# A nanobody at the strands and loops of UPF0250 protein CBB94_16490

The surface covered by this nanobody was a patch of β-strands and neighbouring loops on UPF0250 protein CBB94_16490, from Gammaproteobacteria. Every structure and binding outcome here was computed, not measured.

Target: MRVNDGPKITFPCDYPIKVIGDGVVGLSDLVLNIASEYDDTLTADKLSERQSREGNYRSITIRFRATGEDQLALLFSALKKQDVIRMVL

Starting nanobody: QVQLQESGGGLVQPGGSLRLSCAASGLISSKYLMSWYRQAPGKERELVATTSFIDDSTQYADSVKGRFTISRDNAKNTVSLQMNSLKPEDTAVYYCNLLDLGGDDMDDYWGQGTQVTVSS

Backbone model:
């Protein structure tokens, strides 16, 4: 369930973002570096990582401080441009 | 358990075309990605193309952009890769992959591969 998935979102809020990428070393660091440009409160402890059953993919869940729809759209665009990122939810 | 069956590989001359197909069967959620990867001898496996059954987005490796097209067939859980303007460096085993995102965990499945050989 997405906490802010509905007709109305009140900013600022904690917004969970899931990033699906290749199961490569450093995926979490890449995601942290990109997302930190859009959330100056972001620290490594706000990211969690899971691997796929066969280990070929990883998901990074970000506890992101969302301040507006434009900010989120820019973050999603920046993440989707990365060759190792397959989906941003 | 999901099973993936690739088809359509073969031998082709440079500049030629091939169309790969991958059919998925088994218990699959409504939220998944299907991808083509390839691996040449002595090289790492690399992404070729991805299509999302969640939002219809596609991704391509830079080396194939403009030459390859991933598409979903009218039959559900089936993807195709149209490969045009083939080059010798496209020679590889091509693998179909399905990543099921419908639960809290991710389940990734792989086909056994189909050989594509581009030879002058």
């Amino acid at each position: 369930m997405r906490v802010n998935d509905g007709p109305k979102i009140t900013f600022p809020c904690d917004y969970p973002i899931k990033v699906i990428g290749d199961g490569v070393v450093g995926l979490s660091d890449l995601v942290l570096n990109i997302a930190s440009e859009y959330d100056d409160t972001l620290t490594a402890d706000k990211l969690s990582e899971r691997q796929s059953r066969e280990g070929n993919y990883r998901s990074i869940t970000i506890r992101f401080r969302a301040t507006g729809e434009d900010q989120l759209a820019l973050l999603f665009s920046a993440l989707k441009k990365q060759d190792v990122i397959r989906m941003v939810l | 358990q999901v099973q993936l069956q690739e088809s359509g590989g073969g031998l082709v001359q440079p500049g030629g075309s091939l169309r790969l197909s991958c059919a998925a069967s088994g218990l699959i959620s409504s939220k998944y990605l299907m991808s083509w990867y390839r691996q040449a001898p002595g090289k790492e496996r690399e992404l070729v193309a991805t299509t999302s059954f969640i939002d219809d987005s596609t991704q391509y490796a830079d080396s194939v952009k403009g030459r390859f097209t991933i598409s979903r067939d009218n039959a559900k859980n089936t993807v195709s890769l149209q490969m045009n303007s083939l080059k010798p460096e496209d020679t590889a085993v091509y693998y179909c992959n399905l990543l099921d995102l419908g639960g809290d965990d991710m389940d990734d499945y792989w086909g056994q591969g189909t050989q594509v050989t581009v030879s002058s």

Residues are numbered sequentially along each chain, without an antibody scheme. Mutations always refer to the binder, and each mutant was built from the running best, initially the starting nanobody.

## N97G and D108N

We began in CDR3, where N97 hydrogen-bonded to target Y57, and D108 to target S52, N56 and the loop backbone at R53, E54 and N56. These mutations were predicted to destabilize the complex severely. No reliable binding arrangement emerged. Losing either the amide or the charge could have been responsible.

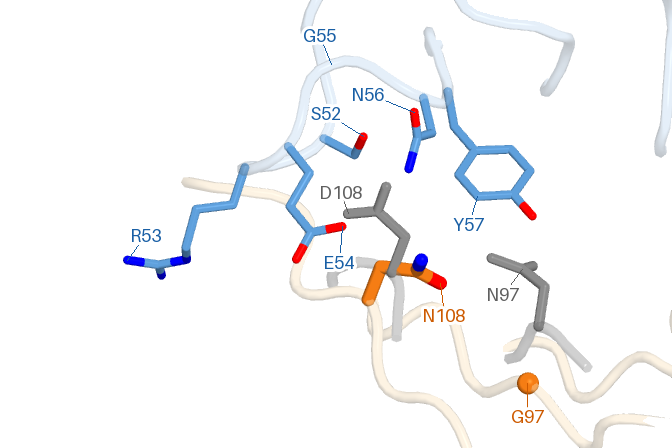
D108N and N97G near target S52–Y57, with old side chains gray, new ones orange and target residues blue. Throughout, dashed lines are the polar contacts of just the one model drawn; some don't hold up in repeat predictions, and the text doesn't count them.

## L33V, N97Y and D108N

The next mutant changed those same positions and shortened CDR1's L33, which rested against target M87. Predicted affinity weakened sharply. The model could not place the binder with confidence, and the three effects could not be separated.

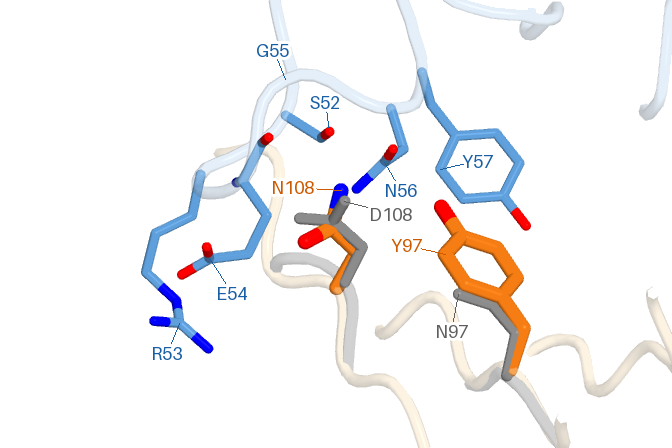
D108N and N97Y, overlaid on the earlier pose, near target S52–Y57.

## N97Y

Here N97, which both touched and hydrogen-bonded to target Y57, changed alone. The computed effect on binding was strongly unfavorable. The placement became uncertain, perhaps because a rigid ring could not reproduce the small amide's fit.

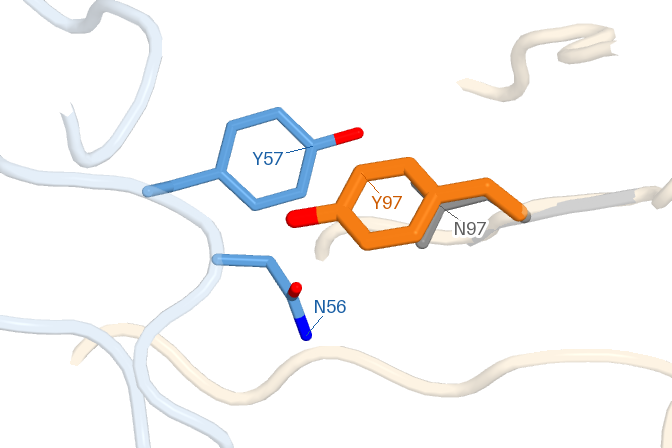
N97Y, overlaid on the earlier pose, beside target N56 and Y57.

## D55K and L101D

CDR2's D55 grazed target M87, while CDR3's L101 lay against target I20. With both mutations, binding was expected to decrease relative to the running best. K55 found no lasting partner, D101 formed salt bridges with target K18 and R50, and binder R45 and Q59 lost hydrogen bonds. The new charge pairs may not have repaid the lost nonpolar contact.

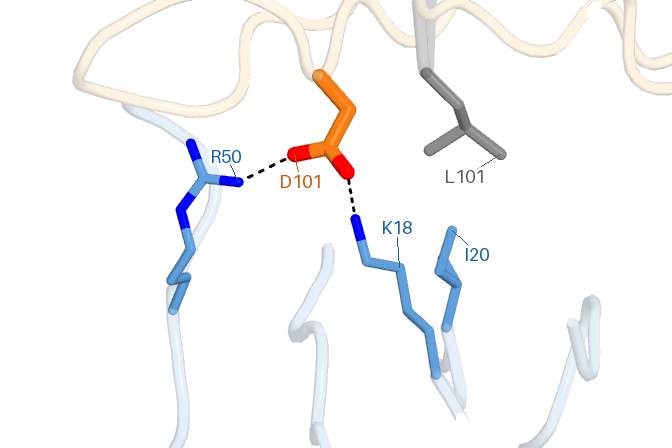
L101D with target K18, I20 and R50.

## D55Q and D108M

This mutant replaced D55, at the edge of target M87, and D108, bonded into the target loop. Modelled affinity fell steeply. No dependable complex remained to inspect, but methionine could hardly have accepted hydrogen bonds as a carboxylate does.

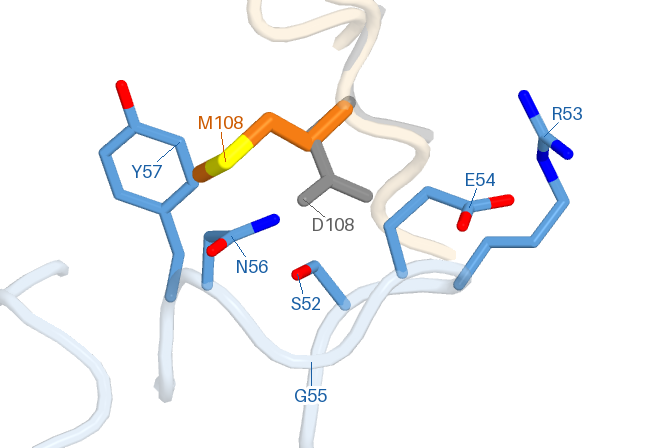
D108M, overlaid on the earlier pose, near target S52–Y57.

## N97W and L99G

Both N97 and its CDR3 neighbour L99 leaned against target Y57. The pair of mutations was predicted to destabilize the complex. The binder shifted: W97 still touched that tyrosine but without a hydrogen bond, G99 scarcely reached it, and framework Y37 switched its hydrogen bond from target Y57 to R86. Bulk at one position apparently could not replace the original fit.

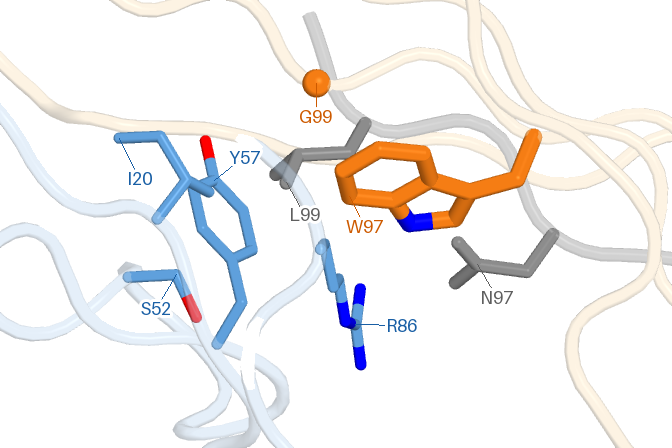
N97W and L99G with target I20, S52, Y57 and R86.

## L99M, D107E and D108F

In CDR3, L99 touched target Y57, D107 formed a salt bridge with target R53, and D108 held the loop. Changing all three greatly weakened predicted affinity. The docking was unreliable. Phenylalanine, lacking polar side-chain atoms, was the most drastic substitution and a plausible cause.

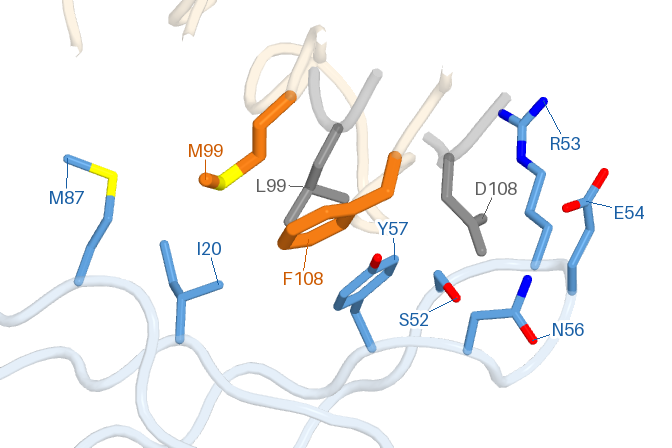
D108F and L99M with target I20, S52–E54, N56, Y57 and M87.

## F53A and M106L

CDR2's F53 had no consistent partner. CDR3's M106 lay across target I20, Q51, S52, R58 and S59, its backbone bonded to that of target R53. The computed effect was favorable, and this mutant became the running best.

L106 kept the backbone bond and its contacts with target S52, R58 and S59. Binder Y37 gained a hydrogen bond to target N56, while R45 and D108 lost theirs to that side chain. These contacts did not explain the gain or show which mutation mattered.

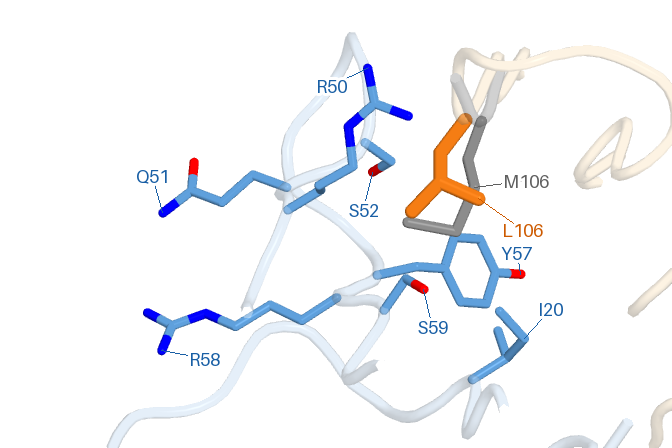
M106L with target I20, R50–S52 and Y57–S59.

## D55L, L106Y and D108Y

D55 brushed target M87, L106 covered target S52, R58 and S59, and D108 still bonded to the loop. After these mutations, binding was expected to drop far below the running best. The model offered no trustworthy arrangement. Losing the aspartate at 108 was again a suspect, so tyrosine at 106 could not be judged.

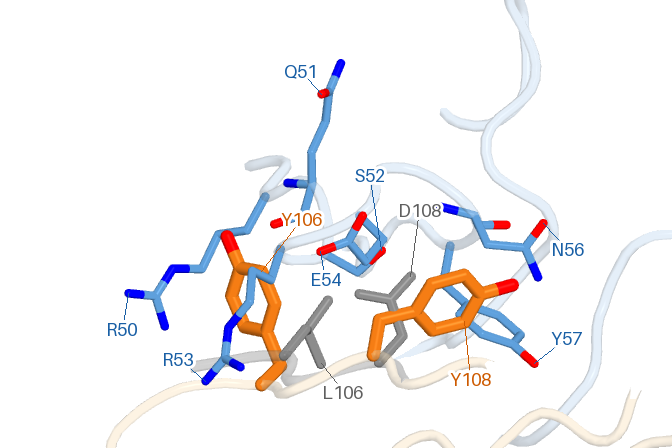
D108Y and L106Y, overlaid on the earlier pose, near target R50–E54, N56 and Y57.

## L33Y

Now L33, resting on target M87, changed alone. Predicted affinity plunged. The binder's position became uncertain, suggesting that a large ring with a polar tip fitted poorly where leucine had been.

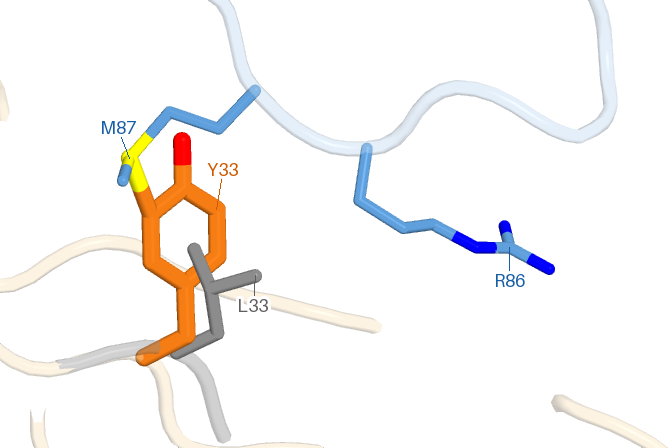
L33Y beside target R86 and M87.

## L101M

This mutation replaced the leucine touching target I20. It left the modelled stability of the complex about unchanged and was not kept. Methionine preserved that contact, although binder Y37 lost its hydrogen bond to target Y57. Either nonpolar chain seemed adequate.

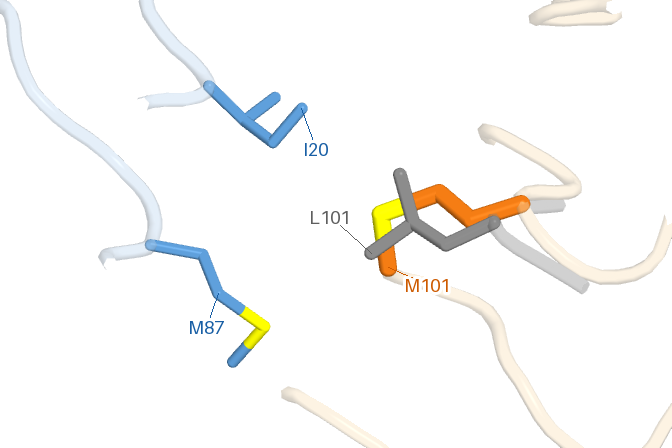
L101M beside target I20 and M87.

## I54T

CDR2's I54 only skimmed target L89. Threonine there weakened predicted affinity. It lightly touched target M87 and L89, while binder D55 gained a salt bridge with target K80 and L101 reached target M87. Those gains did not explain the decline, though a hydroxyl may have suited these nonpolar neighbours poorly.

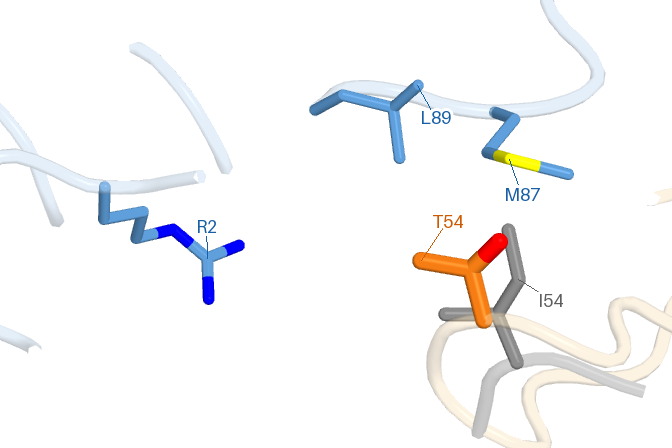
I54T with target R2, M87 and L89.

## L99F and D104Q

L99 sat against target Y57, and CDR3's D104 bonded to target R50 through its own backbone. The modelled effect of replacing both was very unfavorable. No credible placement resulted. Crowding beside the tyrosine was one possible reason, though neither mutation was tested alone.

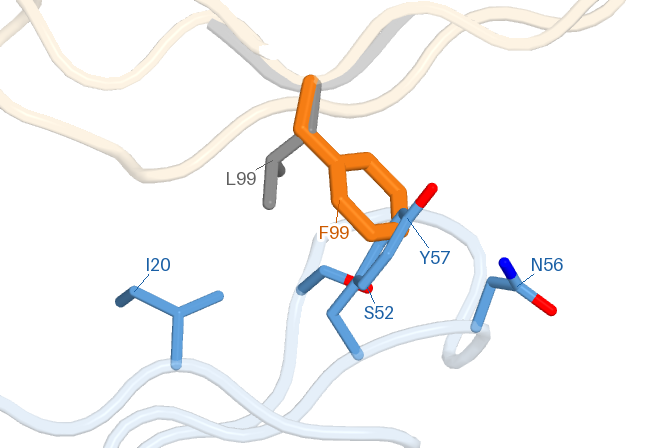
L99F, overlaid on the earlier pose, with target I20, S52, N56 and Y57.

## L33W and D108F

Aromatic rings replaced L33, against target M87, and D108, in the target loop. Binding was expected to decrease greatly relative to the running best. The arrangement was unresolved, and either crowding at 33 or lost hydrogen bonds at 108 could have sufficed.

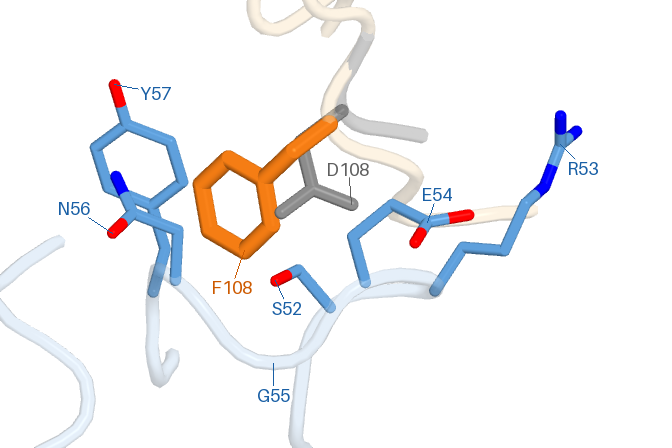
D108F, overlaid on the earlier pose, near target S52–Y57.

## Y32H, S52N and I54V

CDR1's Y32 had no stable contact, while CDR2's S52 and I54 grazed target M87 and L89, respectively. Predicted affinity was roughly preserved, and the running best stood. H32 brushed target M87, N52 settled against it, and V54 touched both M87 and L89. Closer contact brought no net benefit, perhaps because the mutations offset one another.

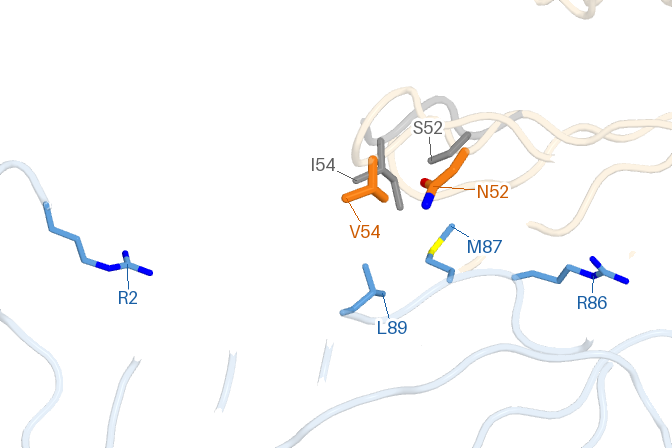
I54V and S52N with target R2, R86, M87 and L89.

## S35A, D104G and L106F

CDR1's S35 lightly touched target Y57, D104's backbone bonded to target R50, and L106 covered target S52, R58 and S59. These mutations were predicted to stabilize the complex and were carried forward.

A35 still grazed the tyrosine, and G104 kept the backbone bond. F106 retained leucine's contacts and spread onto target I20, R50, Q51 and Y57. Binder L33 reached target Y57 and R86, and binder S52 met target M87, though D105 lost its salt bridge with target R50. The broad ring plausibly covered the strands better, but its contribution was not isolated.

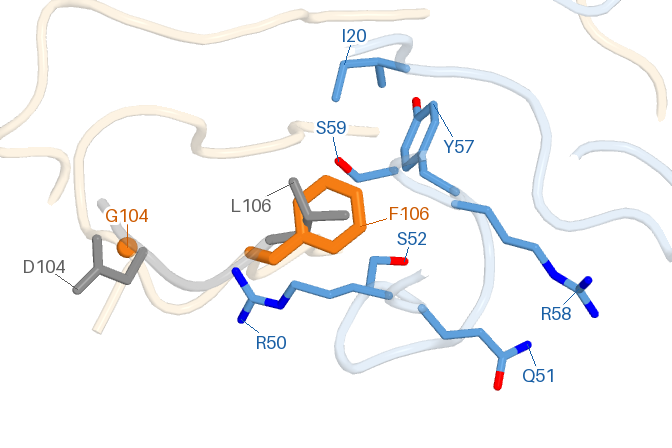
L106F and D104G with target I20, R50–S52 and Y57–S59.

## L99V, F106S and Y109K

Within CDR3, L99 touched target Y57, F106 spanned the strands, and Y109 skimmed target R53. This mutant's predicted affinity was far weaker. The model settled on no convincing complex. Smaller side chains probably gave up nonpolar coverage, and lysine may have been repelled by the arginine.

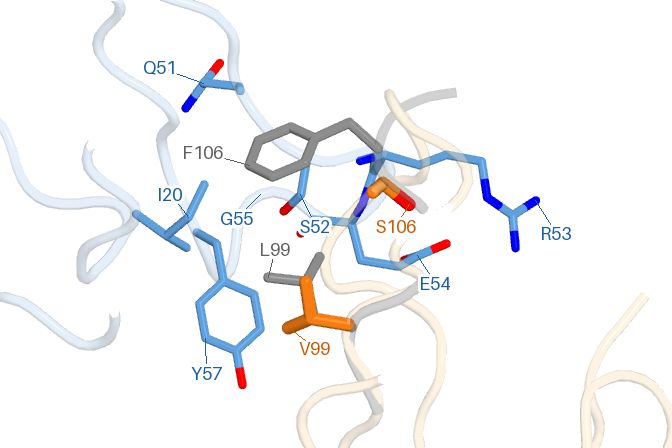
F106S and L99V, overlaid on the earlier pose, with target I20, Q51–G55 and Y57.

## S52N

Binder S52, now resting against target M87, changed alone. The computed effect was favorable, making this the running best. Asparagine touched the same methionine, so the contacts left the gain unexplained. Its earlier neutral showing had come with other mutations and a different background.

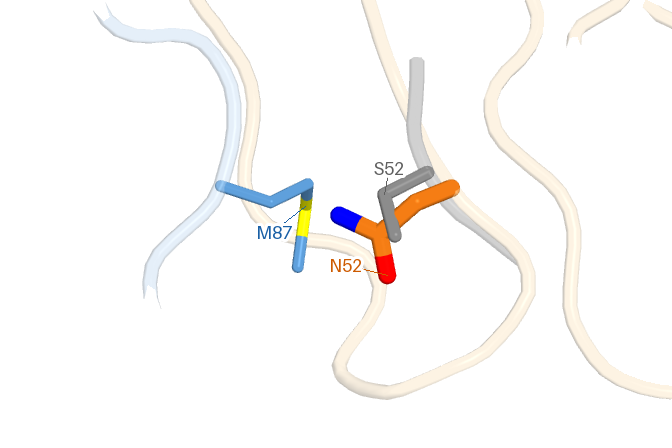
S52N beside target M87.

## What this target wants

The best design overall carried S35A, S52N, F53A, D104G and M106F. Its interface was modelled confidently, and its predicted binding was far better than the starting nanobody's.

Final nanobody: QVQLQESGGGLVQPGGSLRLSCAASGLISSKYLMAWYRQAPGKERELVATTNAIDDSTQYADSVKGRFTISRDNAKNTVSLQMNSLKPEDTAVYYCNLLDLGGGDFDDYWGQGTQVTVSS

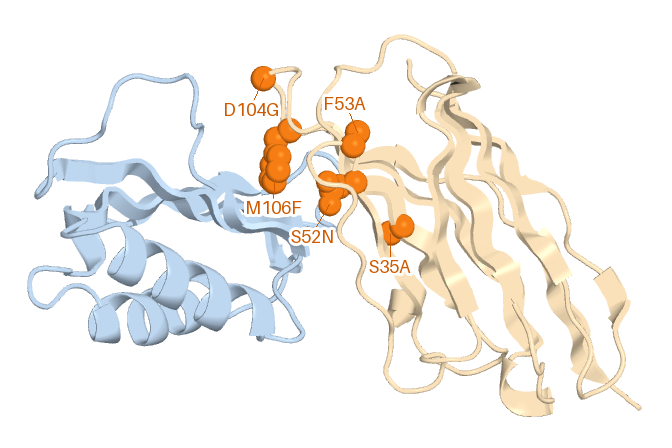
The final complex, with the target pale blue, the binder pale orange and side chains differing from the start as orange spheres.

The predictions favored a CDR3 with aspartate at 108, accepting hydrogen bonds from the target loop, and asparagine at 97 and leucine at 99 against target Y57. They favored a broad hydrophobe at 106, phenylalanine in the best design, and leucine or methionine at 101 against target I20. Binder D107 paired with target R53, while framework Y37 and CDR2's Q59 added hydrogen bonds. Around target M87 and L89, the preferred binder residues were leucine at 33, asparagine at 52 and a nonpolar side chain at 54.

The predictions argued against tyrosine at 33 or 97 and threonine at 54, each tested alone. Every mutant that replaced D108 or L99, or put a charge at 101, also fared worse, although other mutations always accompanied those changes.